Tuning a nanobody against an MmcQ/YjbR family protein

The target is an MmcQ/YjbR family DNA-binding protein from Actinomycetes: MNRARAIALGLPEATEADHHGIASFRVRGKIFATVPDDRHLRIMLDENGIRSVTAEFPSVCHEYYWGEKLACVVVAIEAASTGLLRELLEDAYRRKAPVSLARQINIAEHEH

The starting binder is a 112-residue nanobody: EVQLVESGGGLVQAGGSLRLSCVASGITIGRGWYAWYRQPPGNERDWVATISPFNTRYADSVKGRFTVSRDNAKNTLYLQMNSLEPEDTATYYCWDLRRDIWGQGTLVTVSS

Folding the sequences together gives this model.
Amino acid sequence: MNRARAIALGLPEATEADHHGIASFRVRGKIFATVPDDRHLRIMLDENGIRSVTAEFPSVCHEYYWGEKLACVVVAIEAASTGLLRELLEDAYRRKAPVSLARQINIAEHEH
Amino acid sequence: EVQLVESGGGLVQAGGSLRLSCVASGITIGRGWYAWYRQPPGNERDWVATISPFNTRYADSVKGRFTVSRDNAKNTLYLQMNSLEPEDTATYYCWDLRRDIWGQGTLVTVSS
Repeated sequence: MNRARAIALGLPEATEADHHGIASFRVRGKIFATVPDDRHLRIMLDENGIRSVTAEFPSVCHEYYWGEKLACVVVAIEAASTGLLRELLEDAYRRKAPVSLARQINIAEHEH
Repeated sequence: EVQLVESGGGLVQAGGSLRLSCVASGITIGRGWYAWYRQPPGNERDWVATISPFNTRYADSVKGRFTVSRDNAKNTLYLQMNSLEPEDTATYYCWDLRRDIWGQGTLVTVSS
């Protein structure tokens, strides 16, 4: 079951497109997550975010490096709660989206 | 207690149409975040459509044939399915993404 697609594509102006043979989730052309296989999600957080979530949930996710660069967090989808998936995808989206779109998410969360 | 109940499934000929309902109790659907999934016999649940506070999105396999909507007066989420194909045969589930609550499902069988 791929909950990530429902979460990611529900965000404002999010799209799904191919990225070198794997699915990517984008906002205004910028990738905020990729799906390398049906069990894993690569989420584009900053270094502090990556280190924080991997420290808190070491059995669910791990750091992923491109050479020496800490590039993203890899999340085992079936091991992650829906709440965690949502938080991480929203955080990654906010980092890539223009402020105007990021504000829409903040307003909707406040209303609930 | 919060519950989602799907209905409207049944047997339909290929090329036909069917409208599924998902009635919420214990909560107001409002501008909440919901998805339709389906589970073909012997397979995993697959994402079909999402309706969020921001947009409505569809899997490529159903795009142009299926439409998700909500009627807040009836506290009901709908999935309108047109041009049905045998490959659409599945149990259809609605999902409240933020509360992580699933309905029990409604079976759709599309005969050739």

The site covers the target's first helix, around Ala6 and Gly10, and the loop that follows it to Ala14. It also takes in helical patches at Thr82 and Arg86 and from Gln104 to Ala108. Residues are numbered sequentially along each chain, without an antibody numbering scheme. All structures and binding effects here are computed, not measured in a laboratory.

The first round tries F54N in the binder's CDR2, where Phe54 lies against the target's Pro12, Gln104, Ile105 and Ala108. Where does this variant stand relative to the starting design? Far behind in predicted binding, with no reliable placement on the target. A small polar amide is probably a poor substitute for a ring on this largely nonpolar patch.

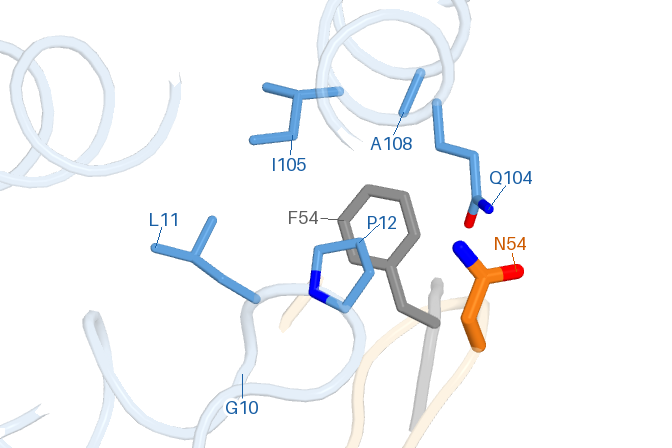
F54N laid onto the earlier pose, with the old side chain gray, the new one orange and target residues, including Pro12 and Ile105, blue. These views use one predicted model apiece and draw its polar contacts as dashes; some don't hold up in repeat predictions, and the text doesn't count them.

In CDR3, Asp100 touches and hydrogen-bonds to the target's Thr82. Does D100E raise predicted binding? It lowers it, and the complex becomes uncertain. Glutamate keeps the charge, but its extra carbon may carry the carboxylate past its partner.

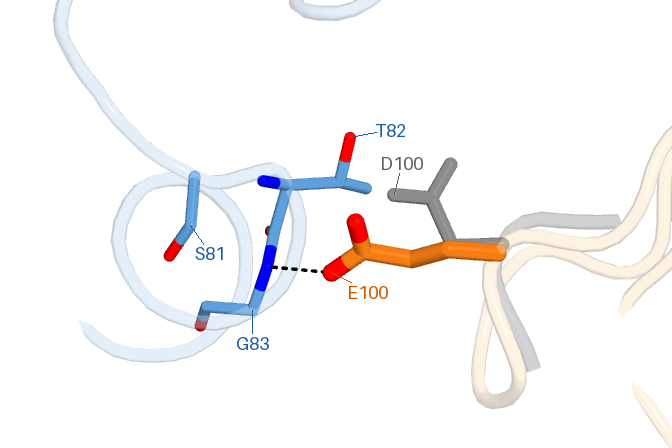
D100E beside the target's Ser81, Thr82 and Gly83.

Ala35 in CDR1 only grazes the target's Ala6. What does A35V do to predicted affinity? It holds about steady, so alanine stays. Valine makes fuller contact with Ala6, but the binder's Tyr37 loses its own contact there, which suggests an even trade.

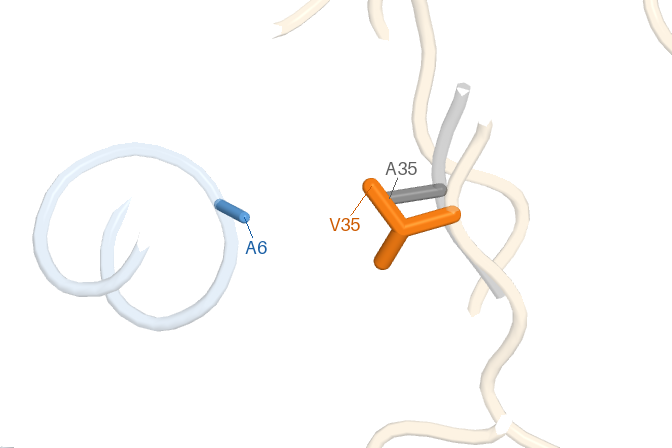
A35V next to the target's Ala6.

Leu97 in CDR3 rests on the target's Ala6 and Ile7. Would L97V be expected to bind less well than the running best? No, much better, and the mutation is carried forward. Valine merely brushes the target's Ile7, Thr82 and Arg86, but the binder's Trp33 gains a hydrogen bond to the Ala6 backbone, while its Thr50 and Trp95 settle against that same residue. The shorter side chain seems to let its neighbors close in on the helix.

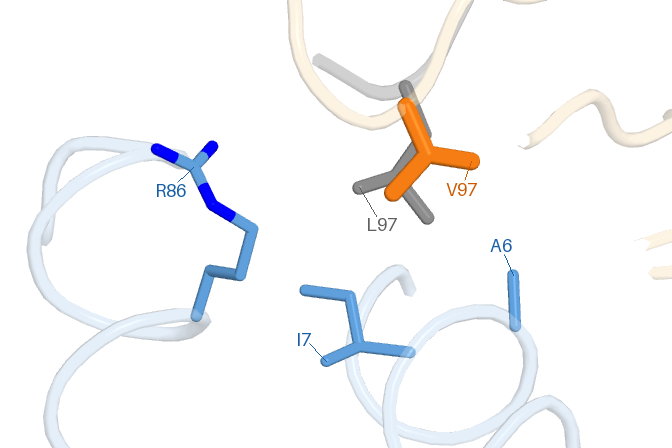
L97V with the target's Ala6, Ile7 and Arg86.

Ser52 in CDR2 sits against the target's Gly10 and hydrogen-bonds to its backbone. How does S52N compare with the running best, now the Val97 design? It is predicted to trail far behind, without a dependable binding mode. Glycine allows a very close approach, which may leave too little room for asparagine.

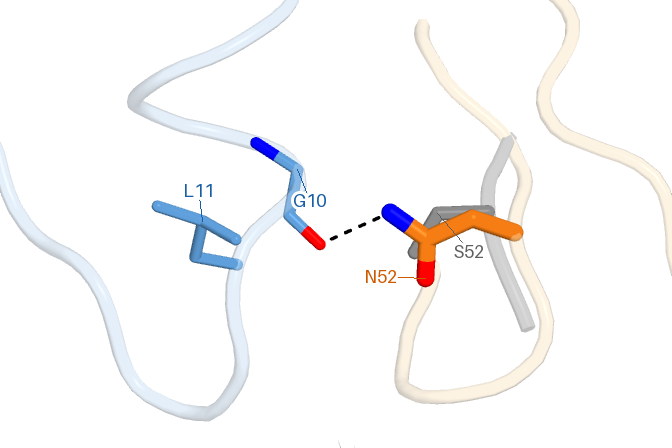
S52N near the target's Gly10 and Leu11.

The next round tries D100E on the Val97 design, where Asp100 still bonds to the target's Thr82. Does it strengthen predicted binding in this setting? It weakens it sharply, and again no clear complex emerges. Reach apparently matters here, even with the charge unchanged.

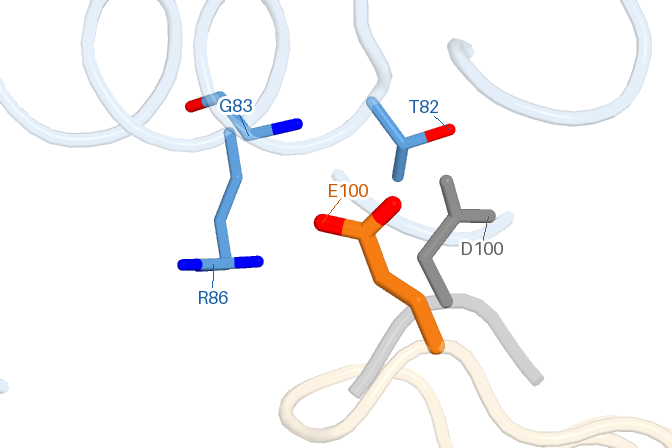
D100E with the target's Thr82, Gly83 and Arg86.

Pro53 in CDR2 has no consistent contact with the target. How does predicted affinity change with P53G? It falls steeply, and the binder's position becomes uncertain. Lost contacts cannot explain this, but swapping rigid proline for flexible glycine may loosen the loop that presents the binder's Ser52 and Phe54.

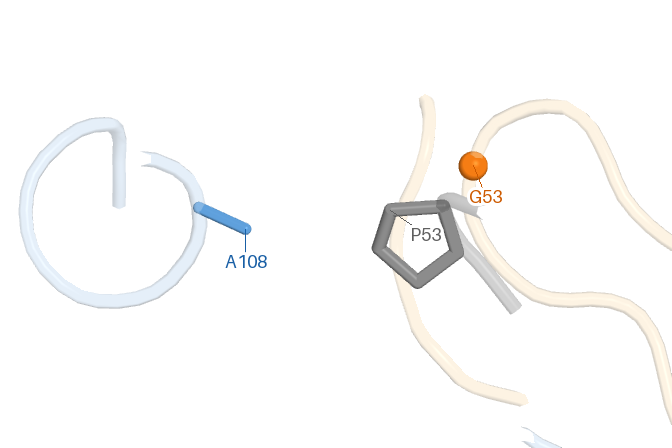
P53G laid onto the earlier pose, near the target's Ala108.

The binder's Asn55 touches the target's Gly10 and hydrogen-bonds to the backbone of Leu9 and Leu11. Would N55H bind less well than the running best? Yes, far less well by prediction, with no trustworthy pose. Histidine can form hydrogen bonds too, but its ring probably cannot reproduce the amide's geometry at the end of this helix.

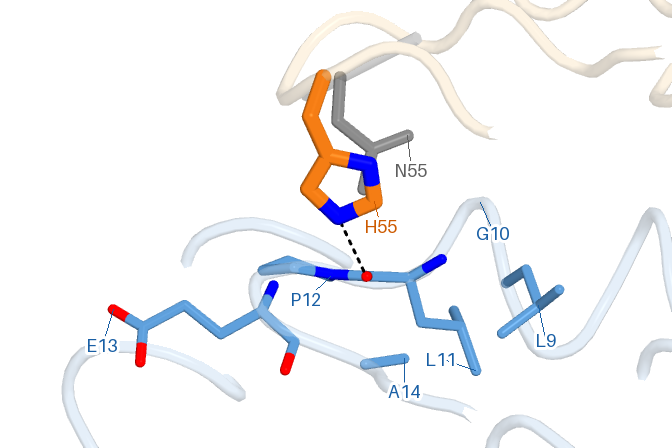
N55H beside the target stretch from Leu9 to Ala14.

In the Val97 design, Phe54 touches the target's Leu11 as well as Pro12, Gln104, Ile105 and Ala108. Where does F54N stand against this running best? Far behind in predicted binding, and once more without a settled position. The improved fit around the target's Ala6 does not seem to make up for the missing ring.

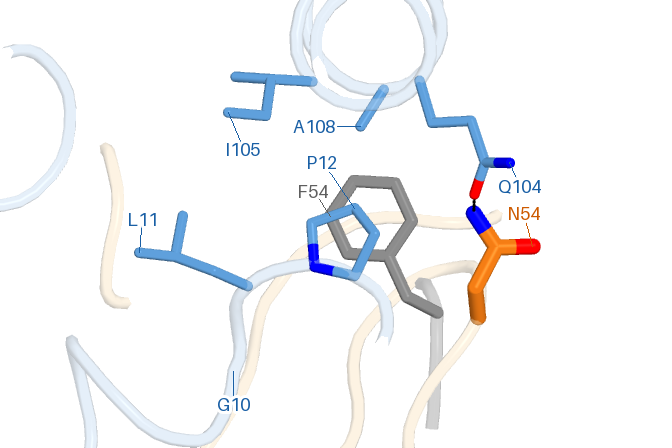
F54N among the target's Leu11, Pro12, Gln104, Ile105 and Ala108.

Arg98 in CDR3 starts out near the target's like-charged Arg86. In the running best, it forms a salt bridge with the target's Glu109 and hydrogen-bonds to His112 and the Ala108 backbone. Does R98Y raise predicted binding? It does, and it joins L97V in the running best. Tyrosine gives up those polar links to lie against the target's Arg86 and His112, and the binder's Trp95 picks up the target's Ile7. A neutral ring plausibly suits these flat side chains while avoiding repulsion from Arg86.

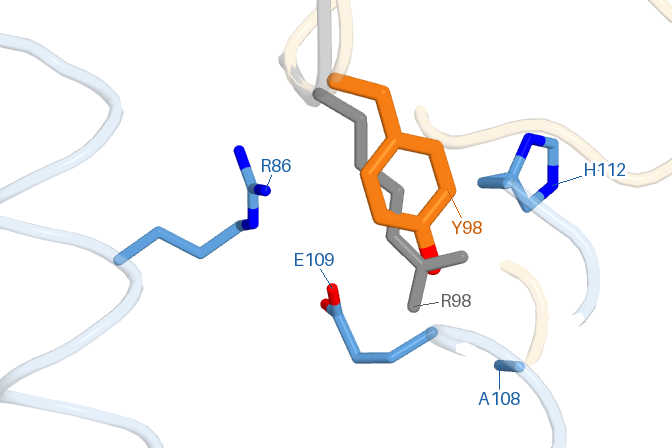
R98Y with the target's Arg86, Ala108, Glu109 and His112.

With the binder's Tyr98 now against the target's Arg86 and His112, what does Y98S do to predicted affinity? It drops a long way, so tyrosine stays. Residue 98 is left with a backbone hydrogen bond to Arg86, and the binder's Trp95 lets go of the target's Ile7. Serine is also neutral, so tyrosine's advantage likely depends on its ring and not just on removing a charge.

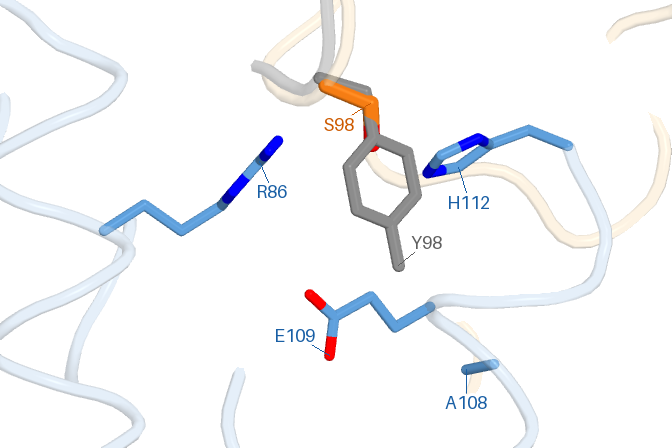
Y98S with the target's Arg86, Ala108, Glu109 and His112.

The binder's Asp100 still holds its hydrogen bond to the target's Thr82. Would D100S be expected to bind less well than the running best? Yes, much less well, and the model cannot dock it convincingly. Serine is shorter and uncharged, while glutamate is longer, so the position appears to need aspartate's combination of reach and chemistry.

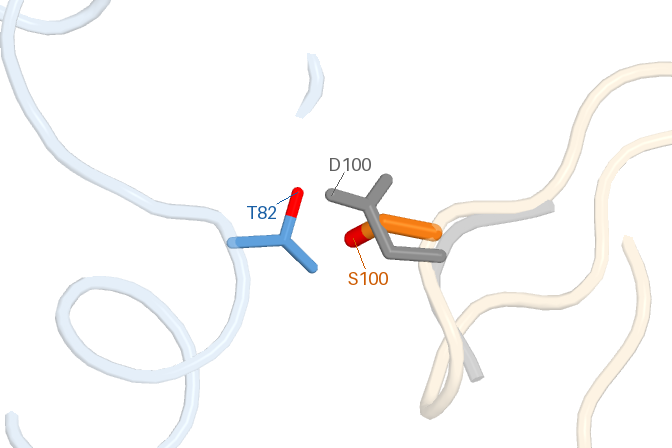
D100S laid onto the earlier pose, beside the target's Thr82.

F54R replaces the binder's ring against the target's Pro12, Gln104, Ile105 and Ala108 with a long, charged side chain. Where does it land relative to the running best? Far behind in the prediction, with its placement in doubt. Arginine has bulk, but its charge probably sits badly on this mostly nonpolar surface.

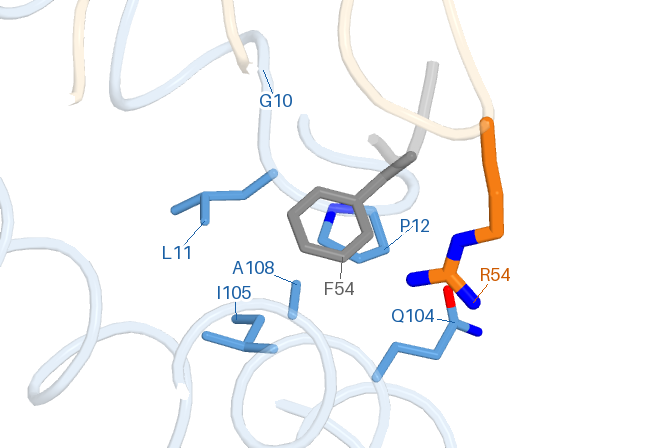
F54R laid onto the earlier pose, among the target's Pro12, Gln104, Ile105 and Ala108.

The binder's Pro53 still makes no lasting target contact. Does P53G improve predicted binding in the L97V/R98Y design? It reduces it greatly, again leaving the complex unresolved. The repeat is consistent with proline holding CDR2 in shape.

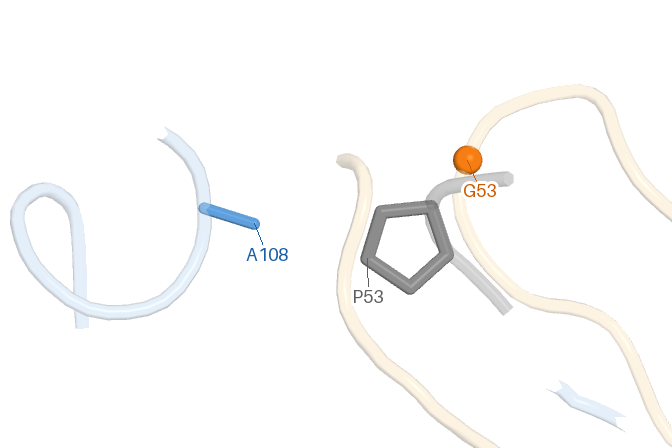
P53G laid onto the earlier pose, with the target's Ala108.

Arg57 in CDR2 leans on the target's Leu9 and hydrogen-bonds to the backbone of Leu9 and Ala14. How does predicted affinity respond to R57N? It rises, and the mutation is kept. Asparagine preserves those contacts, and the binder's Asn55 gains a hydrogen bond to the Ala14 backbone, although its Trp95 loses touch with the target's Ile7. A compact amide may do arginine's job while leaving its neighbor more room.

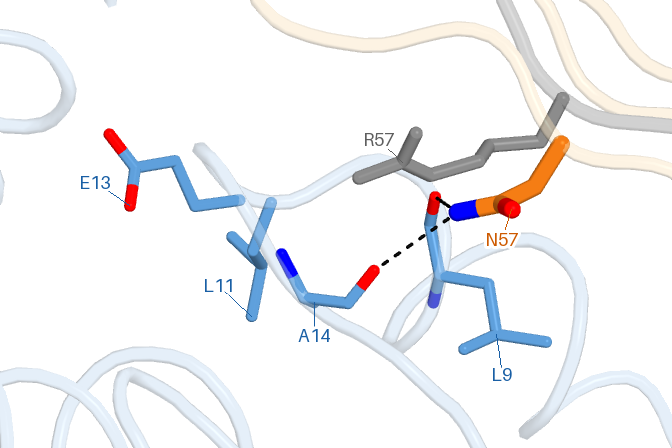
R57N with the target's Leu9, Leu11, Glu13 and Ala14.

The binder's Phe54 spans the target's Leu11, Pro12, Gln104, Ile105 and Ala108. Would F54I bind less well than the running best? Yes, it is predicted to be far weaker, and no credible pose is found. Isoleucine is hydrophobic too, so together with the asparagine and arginine results, this points to a need for a broad, flat ring.

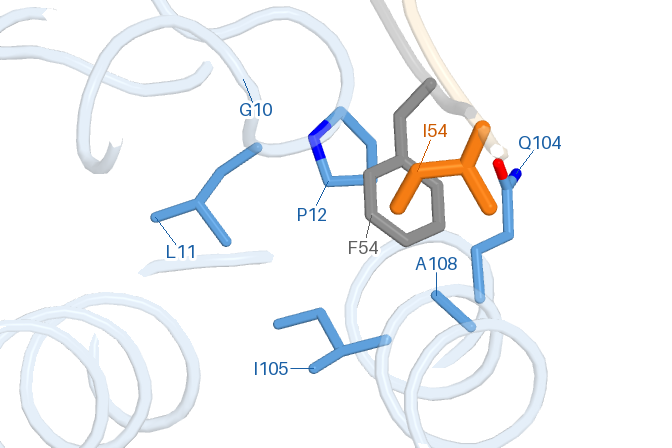
F54I among the target's Leu11, Pro12, Gln104, Ile105 and Ala108.

The best design overall is R57N/L97V/R98Y, with a confidently modelled interface and much stronger predicted binding than the start: EVQLVESGGGLVQAGGSLRLSCVASGITIGRGWYAWYRQPPGNERDWVATISPFNTNYADSVKGRFTVSRDNAKNTLYLQMNSLEPEDTATYYCWDVYRDIWGQGTLVTVSS

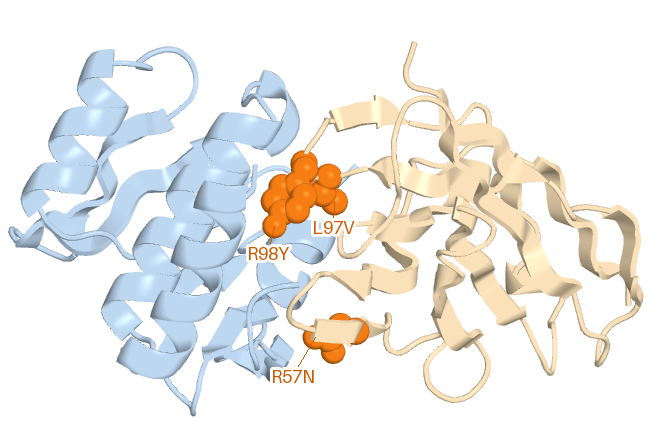
The final complex, with the target pale blue, the binder pale orange and the side chains that differ from the start as orange spheres.

The predictions favor a binder that hugs the target's first helix. The binder's Trp33, Tyr37, Trp47 and Trp95 supply aromatic surface there, and a compact valine at 97 appears to let it seat closely. The target's backbone from Leu9 to Ala14 suits small hydrogen-bonding side chains, namely the binder's Ser52, Asn55 and Asn57, with Pro53 probably bracing their loop.

Around that core, the predictions favor phenylalanine at binder position 54 for the target's Pro12 and Ile105 patch, tyrosine at 98 for its Arg86 and His112, and aspartate at 100 for its Thr82. They argue against giving up either ring, enlarging residues 52 or 55, putting glycine at 53, or exchanging Asp100 for glutamate or serine.